# Reading a strand of NATD1 with an antibody

The most telling residue of this site is a valine in the middle of a target strand, where loops from both antibody chains converge. Around it the surface changes character quickly: a glutamate and an arginine lie to one side, a glycine and a lysine to the other. A binder here has to satisfy a greasy strip and a charged patch at once.

The target is Protein NATD1, and the binder is an antibody Fv, a heavy-chain and a light-chain variable domain. Every structure and every change in binding described here comes from a structure prediction model's view of each variant's interface, and none of it is measured.

Target sequence (NATD1): MAHATPPSALEQGGPIRVEHDRQRRQFSVRLNGCHDRAVLLYEYVGKRIVDLQHTEVPDAYRGRGIAKHLAKAALDFVVEEDLKAHLTCWYIQKYVKENPLPQYLERLQP

Starting antibody, heavy chain then light chain: VH: QVQLKESGPGILQPSQTLSLTCSFSGFSSSTFLLFVSWIRQPSGKGLEWLAHILVDDDEYYNPSLKSRLKISKDTSNNQVFLKITSVDTADTATYYCVQNSPYYWGQGTSVTVSS VL: DIVLTQSPGSLAVSLGQRATISCRASESLDDLEDADLHWYQQKPGQPPKLLIYRDSLRASGIPDRFSGSGSRTDFTLTINPVEADDVATYYCQQRSLSSSTFGAGTKLEIK

Modelled complex:
């Protein structure tokens, strides 16, 4: 039987859905109906230049591909919006090394 | 982990140039110094933004002080600098450097312009 | 230039009650590229401590009794309930890629 609040799509075995809050400059995935979220934070550091700062996935939800979905969403955003990016977050650096797409690489700043 | 440390002369005389250095440590790459600001606070008073420098080296200044300010950086040494020319006693304050992505504040350095 | 007007300049609030601090911008922050409003707490002898960033997001380690709200020109920091450790001066800051300004501060006292 369901809980008092509707379970998230992740709890129901659905696809990982990344939400993008442009005002908060964050990407997130709802983890359960209790407001737990995995997040990736970014910040503007120049005109059309962002820093992909920090990725956090709670320990209980690690190993499920959540961080990978967050990284992909953030890099796709950089490409779609014609931005440049710095990668402070170690996970995104790792993701790009493992997925060295030309459209990502051409937009990375040192 | 990450530390920002301001340094300056402590005391100087009117009409001199105030030179401040912000040194960043706890990082191992040039990915910091992305968006750095200088902010000051006279004793018992509010906060005043002076300048910031962006990752693309664009410089922005507080308009009321712009003719006296110069911000610069040395990414190879992880330092940001601020110069204020022609100081007077109104420039007496604690000076902070601030990284805005990610957010870090230095502890501040006290500067007194003696009359 | 954006001027931030904080009110009140000081307030005294009983323990357990709500404190409300206002920050009003002279121009809408929506009209500036990537402009946001931040809130800081400062205790004597210490640098400012970030409480709220990007209008309403709590900084790491900040308890949820601190909240930020508002948009465009009118912004509010709410502390509910007020605790003894909250005695401090509170500043709002507008920050964009090209400029930054601070409010004059609001002193919070317990009484």
């Amino acid at each position: 039987m369901a809980h008092a609040t509707p379970p998230s799509a992740l709890e129901q075995g659905g696809p990982i859905r990344v939400e993008h809050d442009r005002q908060r400059r964050q990407f997130s995935v709802r983890l359960n109906g209790c407001h737990d979220r995995a997040v990736l934070l970014y910040e503007y550091v120049g005109k059309r230049i962002v820093d992909l700062q920090h990725t956090e996935v709670p320990d209980a939800y690690r190993g499920r591909g959540i961080a990978k979905h967050l990284a992909k969403a953030a890099l796709d955003f950089v490409v779609e919006e014609d931005l440049k990016a710095h990668l402070t977050c170690w996970y995104i650096q790792k993701y790009v090394k493992e997925n060295p797409l030309p459209q990502y690489l051409e937009r990375l700043q040192p | 982990q990450v530390q920002l440390k301001e340094s300056g002369p402590g005391i100087l005389q009117p009409s001199q140039t105030l030179s401040l250095t912000c040194s960043f440590s706890g990082f191992s790459s040039s990915t910091f110094l992305l968006f750095v600001s200088w902010i000051r606070q006279p004793s018992g008073k509010g906060l005043e933004w002076l300048a910031h420098i962006l990752v693309d080296d664009d410089e922005y200044y507080n308009p009321s002080l712009k003719s006296r300010l110069k911000i610069s950086k040395d990414t190879s040494n992880n330092q940001v600098f601020l110069k204020i020319t022609s100081v007077d006693t109104a420039d007496t304050a604690t000076y902070y450097c601030v990284q805005n992505s990610p957010y870090y504040w230095g502890q501040g350095t006290s500067v007194t312009v003696s009359s | 230039d954006i001027v931030l007007t904080q009110s009140p300049g000081s307030l005294a609030v009983s323990l357990g009650q709500r404190a409300t601090i206002s920050c009003r911008a002279s121009e809408s922050l929506d009209d500036l590229e990537d402009a946001d409003l931040h809130w800081y707490q400062q205790k004597p002898g210490q640098p400012p401590k970030l409480l709220i960033y990007r209008d309403s997001l709590r900084a790491s380690g900040i308890p949820d009794r601190f909240s930020g709200s508002g948009s465009r020109t009118d912004f509010t920091l709410t502390i509910n309930p007020v605790e003894a450790d909250d005695v401090a001066t509170y500043y709002c800051q507008q920050r964009s890629l090209s400029s930054s300004t601070f409010g004059a501060g609001t002193k919070l006292e317990i009484k």

Numbering runs sequentially along each chain. The valine is target V45. In the starting model, heavy-chain L34, F35 and V55 and light-chain L97 all rest against it, and V55 also pairs with it backbone to backbone. Light-chain R54 and R95 form salt bridges with target E43, while light-chain D36 does so with target R25. The starting antibody is the first parent sequence.

## Trial 1: heavy-chain L34I and D56V

L34, in CDR-H1, nestles against target V45, D51 and H86. D56, in CDR-H2, lies against target I49. The two replacements are L34I, which only moves a branch, and D56V, which swaps a charge for a small hydrophobic group.

Together they are expected to weaken binding greatly, and the parent sequence stays. The model gives no trustworthy pose, so new contacts can't be read. One possible reason is that the pocket around L34 is particular about shape, but D56V may share the blame.

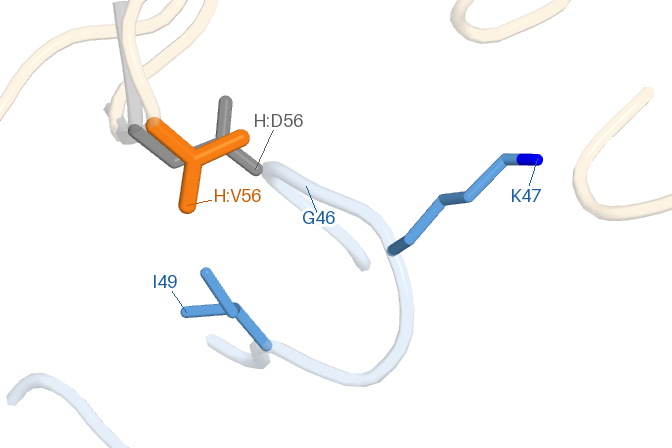
Heavy-chain D56V, old side chain gray and new one orange, laid onto the earlier design's pose near target G46, K47 and I49 in blue. Each close-up shows one of several predicted models, with close polar atoms joined by dashes; the text follows the consensus of the predictions, so the two can differ.

## Trial 2: heavy-chain T31L and light-chain R54N

T31, in CDR-H1, has no steady contact with the target. R54, in CDR-L2, is far busier: it forms a salt bridge with target E43, hydrogen bonds to the backbone of target R24, R25 and Y42, and lies against R25 despite the like charge. The replacements are T31L and R54N.

Versus the parent sequence, the pair is predicted to bind far worse, and it is dropped. No reliable placement emerges. Asparagine is shorter and uncharged, so it can't keep the salt bridge with E43, which is a likely part of the loss.

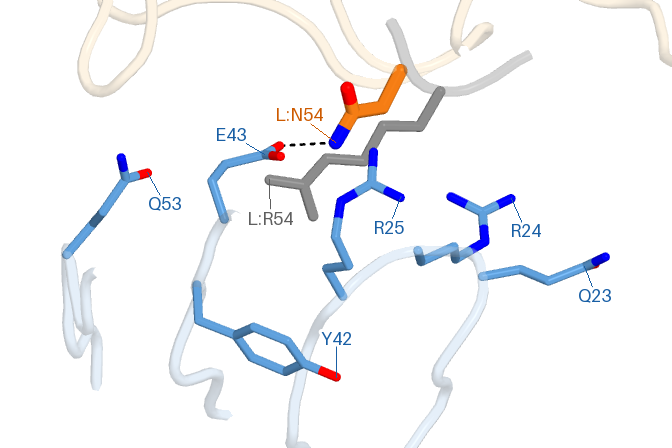
Light-chain R54N beside target R24, R25, Y42 and E43.

## Trial 3: heavy-chain F35Q and V55Y

F35, in CDR-H1, touches target V45. V55, in CDR-H2, shares a backbone-to-backbone hydrogen bond with V45 and rests on V45, I49 and H86. F35Q brings a polar group to the greasy strip, and V55Y brings a much larger ring.

The predicted affinity flag for this pair points down, and steeply, so the parent sequence is unchanged. The interface can't be modelled with confidence. Polarity at 35 and bulk at 55 are both plausible causes, and this trial can't separate them.

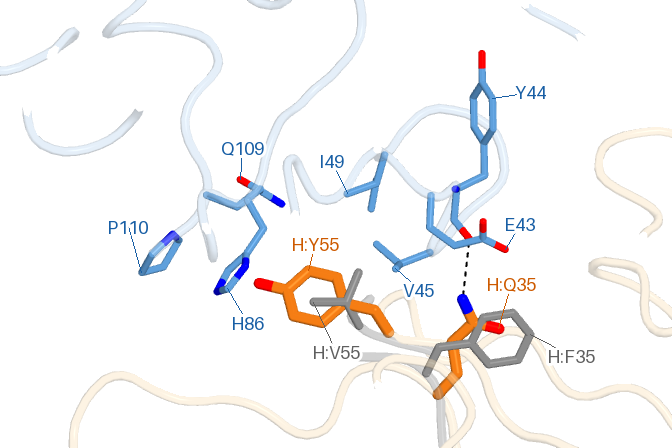
Heavy-chain F35Q and V55Y near target V45, I49, H86 and Q109.

## Trial 4: heavy-chain L34Y and light-chain L97E

L34 returns, still set against target V45, D51 and H86. L97, in CDR-L3, covers target Y44, V45 and G46. The replacements are L34Y, larger and aromatic, and L97E, which puts a negative charge over a mostly nonpolar stretch.

Carrying both, the modelled complex with the target appears much less stable than the parent sequence's, which is kept. The model can't settle the binder on the site. A buried charge at 97 or excess size at 34 could each explain this.

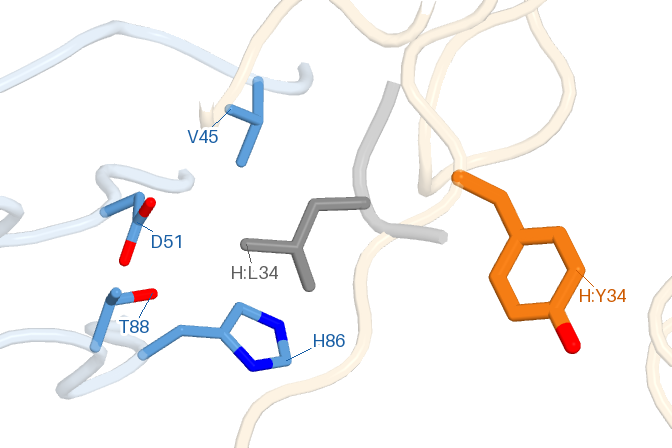
Heavy-chain L34Y near target V45, D51, H86 and T88.

## Trial 5: heavy-chain L34V and light-chain L97F

The same two positions change again, more gently. L34V shortens the side chain that meets target V45, D51 and H86, while L97F enlarges the one over target Y44, V45 and G46. Both stay hydrophobic.

The double variant binds the target much worse, probably, and is set aside. Again there is no dependable pose to inspect. Hydrophobic character alone is evidently not enough for this pair; a poorer fit is the likely reason, at one position or both.

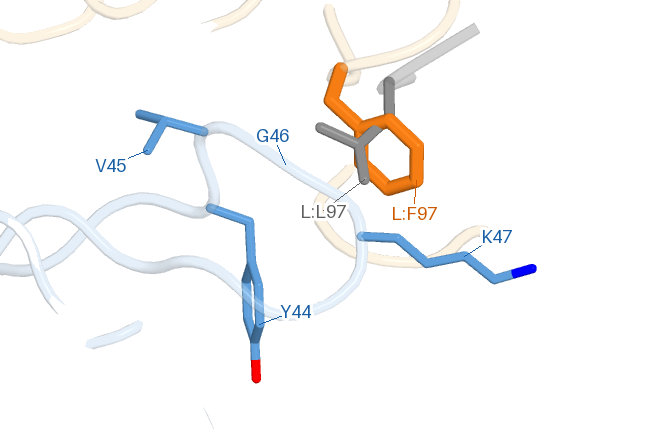
Light-chain L97F near target Y44, V45, G46 and K47.

## Trial 6: heavy-chain Y103W and light-chain R54K

Y103, in CDR-H3, hydrogen bonds to target E43. R54 bonds to the same glutamate and to the backbone of target R24, R25 and Y42. Y103W enlarges the ring, and R54K keeps the positive charge but gives up arginine's broad, many-handed head group.

The predicted effect on binding is strongly negative, so neither replacement is carried forward. The contacts are lost to an uncertain model. If R54K is responsible, charge alone is not what this position supplies; lysine has fewer groups for hydrogen bonding.

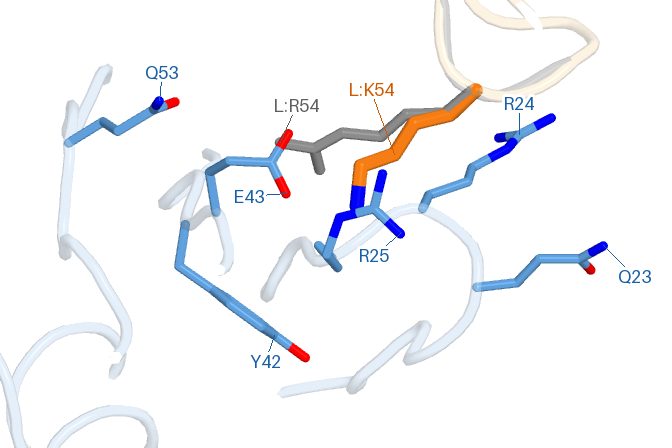
Light-chain R54K, laid onto the earlier design's pose, near target R24, R25, Y42 and E43.

## Trial 7: heavy-chain V55I and Y103F

V55 sits over target V45, I49 and H86 and pairs with the V45 backbone. Y103 offers its hydrogen bond to target E43. V55I adds one carbon, and Y103F removes only the hydroxyl.

The pair is expected to leave binding about as it is, and the parent sequence stays. I55 keeps every contact of V55 and also reaches target Q109, while F103 has no steady contact. The extra reach at 55 may offset the lost hydrogen bond, or that bond may matter little.

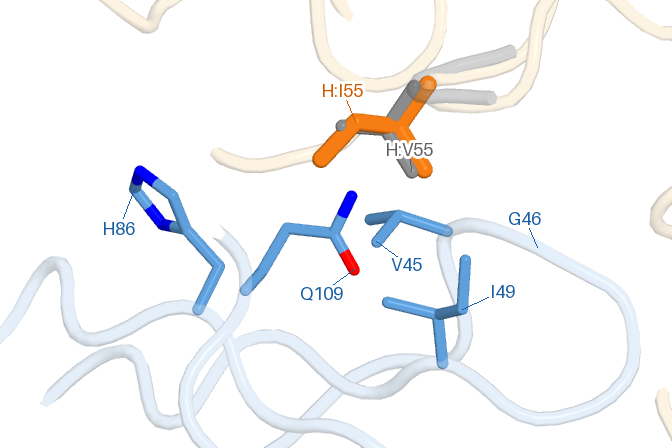
Heavy-chain V55I near target V45, I49, H86 and Q109.

## Trial 8: heavy-chain L34S and light-chain R54L

Two familiar positions change together. L34S replaces the hydrophobic side chain against target V45, D51 and H86 with a small polar one. R54L replaces the arginine bound to target E43 and the nearby backbone with a neutral hydrophobic one.

Versus the parent sequence, this variant is predicted to bind far worse, and it goes no further. No pose can be trusted. Each replacement reverses the character of the residue it removes, so either could be costly.

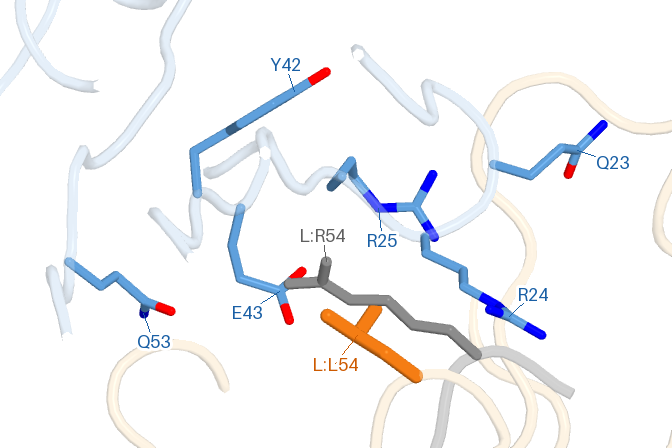
Light-chain R54L near target R24, R25, Y42 and E43.

## Trial 9: heavy-chain V55A and light-chain L97Y

V55A trims the side chain over target V45, I49 and H86. L97Y puts a larger, partly polar ring where leucine covers target Y44, V45 and G46.

The predicted affinity flag is flat, so the parent sequence remains. A55 keeps the backbone pairing with V45 and its contacts with V45 and I49, but loses H86. Y97 shifts to target K47, and heavy-chain L54 now meets V45. That compensation may be why the trimming costs little.

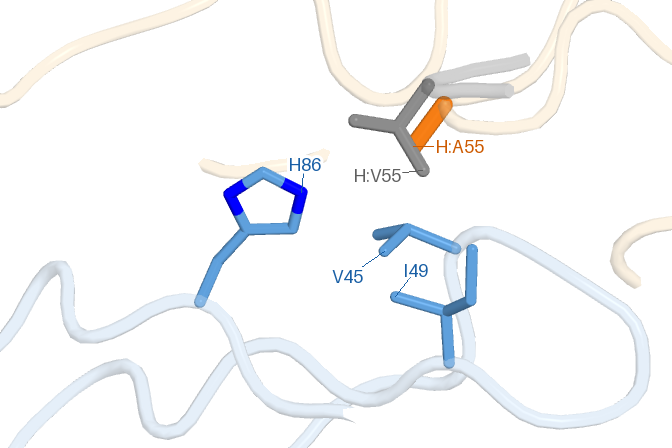
Heavy-chain V55A near target V45, I49 and H86.

## Trial 10: heavy-chain T31V and N100Y

T31 has no steady partner on the target, and N100, in CDR-H3, only grazes target E43. T31V makes the first more hydrophobic; N100Y gives the second a large aromatic ring.

Carrying both, the modelled complex appears about as stable as the parent sequence's, which is retained. V31 still finds no steady partner, and Y100 only grazes target Q53. Light-chain Y53 gains a contact with target L41. Both positions seem to lie at the margin, where a new side chain has little to grip.

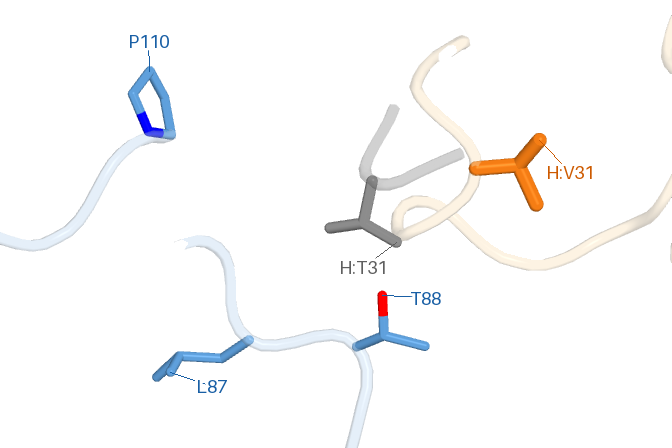
Heavy-chain T31V near target L87, T88 and P110.

## Trial 11: heavy-chain L54F and light-chain D34A

L54, in CDR-H2, lies on target G46. D34, in CDR-L1, sits against target Y44. L54F exchanges an aliphatic side chain for a wider aromatic one, and D34A removes a negative charge and most of the side chain.

This variant binds the target better, probably, and becomes the new parent sequence with both replacements. F54 covers V45 as well as G46, A34 rests on target R25, and light-chain L57 gains L41. In exchange, heavy-chain F35 leaves V45, and light-chain L97 leaves V45 and G46. The larger ring's added cover is a reasonable explanation, but D34A can't be excluded.

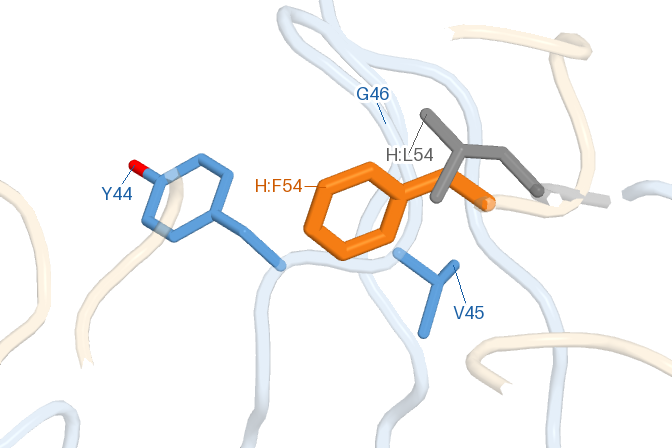
Heavy-chain L54F near target Y44, V45 and G46.

## Trial 12: heavy-chain T31I and light-chain R58L

In the new parent sequence, T31 makes only a glancing contact with target H86. R58, in CDR-L2, has no steady contact. Both replacements, T31I and R58L, favor hydrophobic side chains.

The predicted effect on binding is about neutral, and the parent sequence stays. Neither I31 nor L58 finds a steady place on the target. Extra hydrophobic surface probably can't help where it meets nothing.

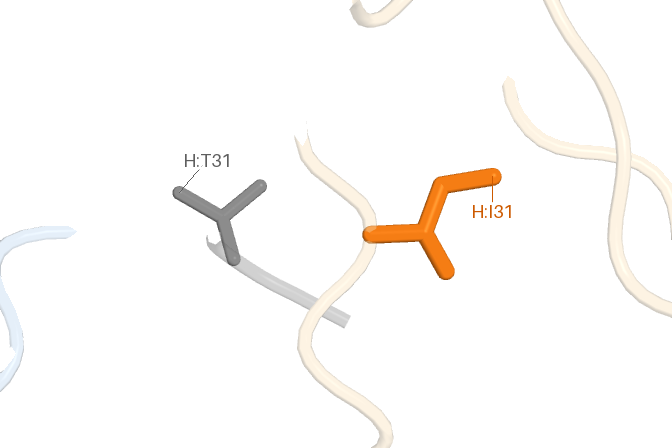
Heavy-chain T31I, with the old binder laid onto the new pose and no target residue close enough to be drawn.

## Trial 13: light-chain D30H and A34S

D30 and A34 both belong to CDR-L1. D30 touches target Q23, and A34 touches target R25. D30H swaps an acid for an aromatic ring, while A34S adds a single hydroxyl.

The pair is expected to leave binding about as it is, so neither replacement is kept. H30 still meets Q23 and S34 still meets R25, though heavy-chain F54 loses its contact with target G46. With the local contacts preserved, little change is unsurprising.

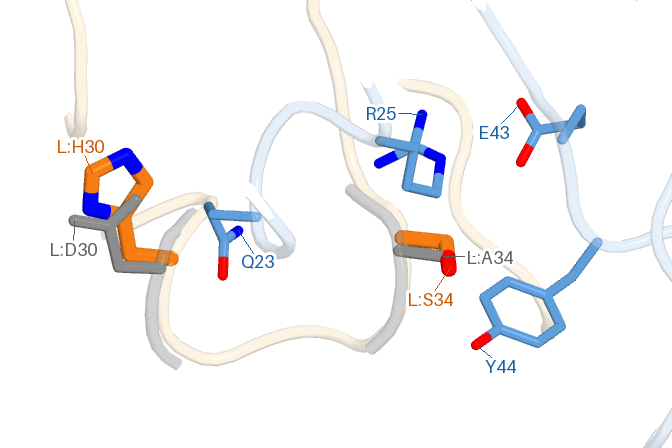
Light-chain D30H and A34S near target Q23, R25, E43 and Y44.

## Trial 14: heavy-chain D56W and N100H

D56 now hydrogen bonds to the backbone of target K47 as well as touching I49. N100 grazes target Q53. D56W brings in the largest side chain of all, and N100H a modest ring.

Versus the parent sequence, the pair is predicted to bind worse, and it is discarded. W56 spreads over target I49, H86 and Q109, and H100 still only grazes Q53. Heavy-chain D57 takes up contacts with G46 and the K47 backbone, and light-chain E33 forms a salt bridge with K47. But V55 loses its backbone pairing and contact with V45, and L34 leaves V45 too. Tryptophan's bulk probably disturbs the fit along the strand.

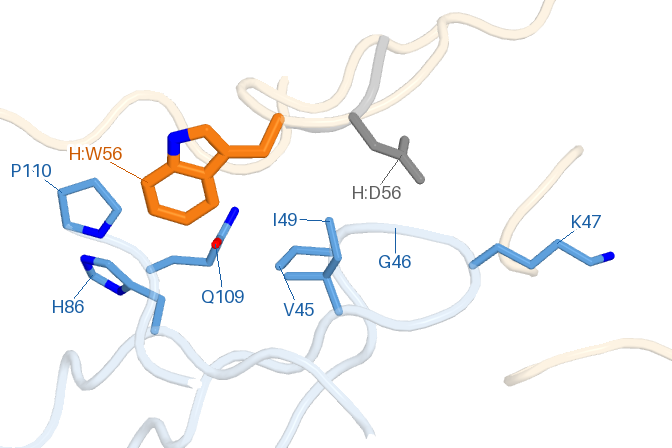
Heavy-chain D56W near target I49, H86, Q109 and K47.

## Trial 15: heavy-chain F54I and light-chain R54F

Position 54 changes in both chains. Heavy-chain F54 lies over target V45 and G46; light-chain R54 bonds to the backbone of target R24, R25 and Y42 and to the side chain of Q53. The replacements are F54I and R54F.

The predicted affinity flag is sharply down, and the parent sequence holds. This time the pose is readable. Light-chain F54 rests on R24, R25 and L41 but has none of arginine's hydrogen bonds, and heavy-chain I54 keeps only G46. Heavy-chain D58 gains a salt bridge with K47, and F35 regains V45, without rescuing the variant. The lost polar network is the likeliest cause, though F54I may add to it.

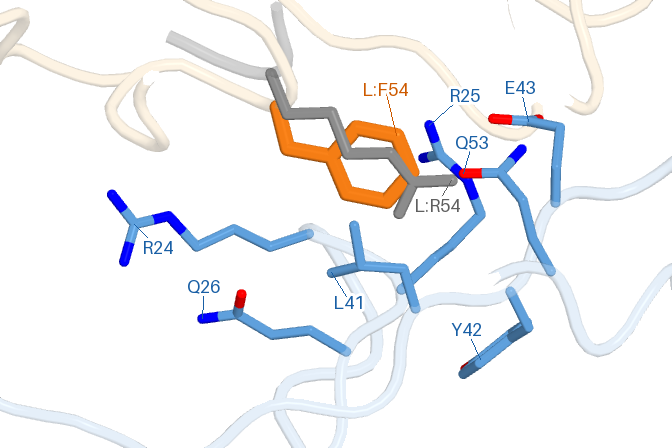
Light-chain R54F near target R24, R25, L41, Y42 and Q53.

## Trial 16: heavy-chain D56Y and S101R

D56 again holds the K47 backbone and touches target I49. S101, in CDR-H3, touches target E43 and hydrogen bonds to D51 and Q53. D56Y adds a ring, and S101R adds length and positive charge.

Carrying both, the modelled complex appears less stable than the parent sequence's, which is kept. R101 gains a salt bridge with D51 and reaches Q53 and T88, and Y56 touches I49 and Q109. Yet V55 again loses its pairing with V45, along with its contacts to V45 and I49. Added bulk is the probable reason, at 56, at 101 or at both.

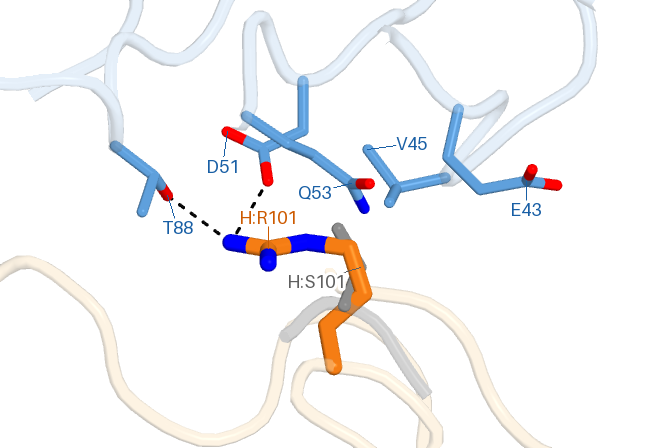
Heavy-chain S101R near target E43, D51, Q53 and T88.

## Trial 17: heavy-chain F54Y and light-chain D55Y

F54 covers target V45 and G46. D55, in CDR-L2, forms a salt bridge with target R24. F54Y adds a hydroxyl to the ring, and D55Y replaces the acid with an aromatic side chain.

The variant binds the target about equally well, probably, so the parent sequence stays. Y54 keeps V45 but not G46, and Y55 has no steady contact. Heavy-chain D58 gains a salt bridge with target K47, which may offset the one lost at R24.

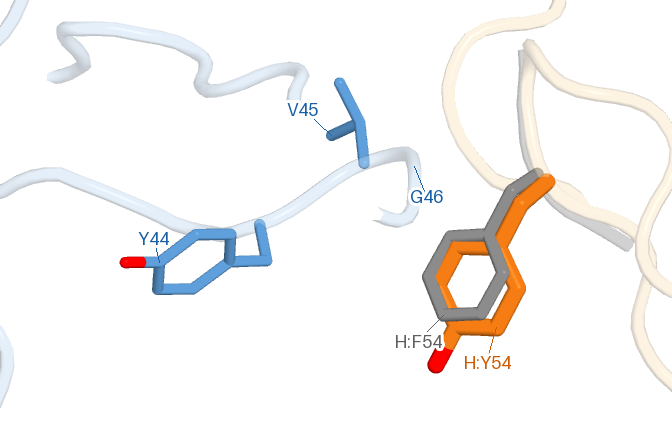
Heavy-chain F54Y near target Y44, V45 and G46.

## Trial 18: heavy-chain V55M and light-chain E33P

V55 pairs with the V45 backbone and lies on target V45 and I49. E33, in CDR-L1, has no steady contact. V55M offers a longer, flexible hydrophobic side chain, and E33P replaces an acid with a rigid, neutral residue.

The predicted effect on binding is positive, and both replacements join the parent sequence. M55 keeps all of V55's contacts and adds target Q109. Heavy-chain D58 forms a salt bridge with K47, light-chain R54 lies against R25, and light-chain L97 meets Y44, while F54 loses G46 and D56 loses I49. Methionine's longer reach is a sensible explanation; P33 touches nothing steadily, so the contacts don't reveal its share.

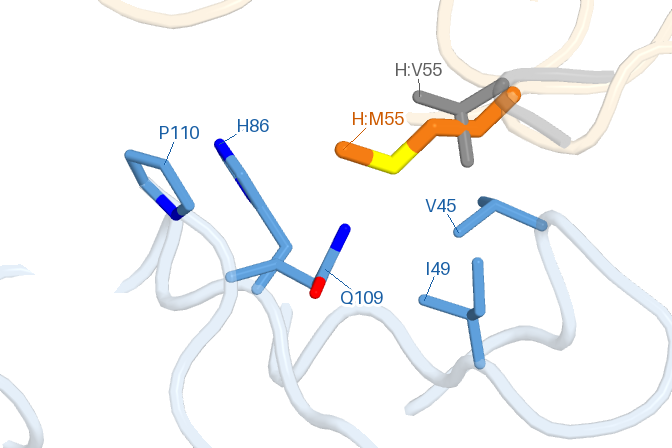
Heavy-chain V55M near target V45, I49, H86 and Q109.

## The final design

The overall best is the variant from trial 18, predicted to bind far better than the starting antibody. It carries heavy-chain L54F and V55M and light-chain D34A and E33P.

Final antibody, heavy chain then light chain: VH: QVQLKESGPGILQPSQTLSLTCSFSGFSSSTFLLFVSWIRQPSGKGLEWLAHIFMDDDEYYNPSLKSRLKISKDTSNNQVFLKITSVDTADTATYYCVQNSPYYWGQGTSVTVSS VL: DIVLTQSPGSLAVSLGQRATISCRASESLDDLPAADLHWYQQKPGQPPKLLIYRDSLRASGIPDRFSGSGSRTDFTLTINPVEADDVATYYCQQRSLSSSTFGAGTKLEIK

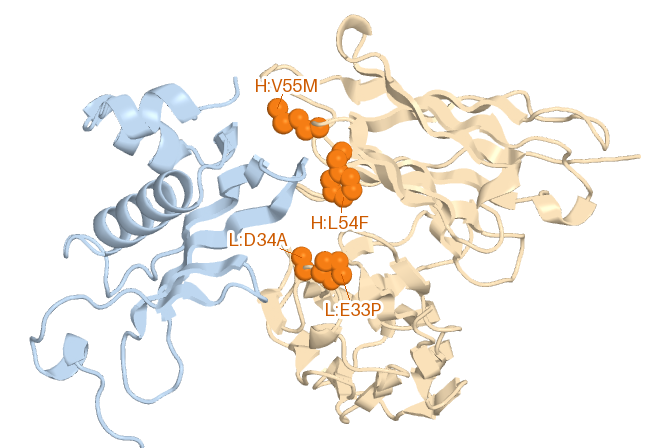
The whole final complex, with NATD1 pale blue, the antibody pale orange, and the side chains that differ from the start as orange spheres.

## What this target wants from a binder

Along the strand around target V45, the predictions favor hydrophobic side chains that fit closely. Heavy-chain position 55 accepts alanine or isoleucine at little cost and does best with methionine, always with the V45 backbone pairing intact; tyrosine fails there, though alongside F35Q. At heavy-chain 54 an aromatic ring looks best, with phenylalanine and tyrosine about level. Heavy-chain L34 is best left alone: isoleucine, valine, tyrosine and serine all come out far worse, though each has a partner that may contribute.

On the charged side, light-chain R54 looks like the anchor. Asparagine, lysine, leucine and phenylalanine all fare far worse, again always in pairs, which suggests that the position needs arginine's charge and its hydrogen bonds together. Light-chain R95 and D36 pair with target E43 and R25 in the final model, and although neither is tested, keeping them is prudent.

Near target K47, a small acid at heavy-chain 56 appears preferable to valine, tyrosine or tryptophan, and S101 to arginine, though none of these is tested alone. The general warning is against bulk that costs V55 its hold on V45: new contacts elsewhere don't make up for it in either trial where that happens. Positions at the margin, such as heavy-chain 31 and 100, offer little to gain.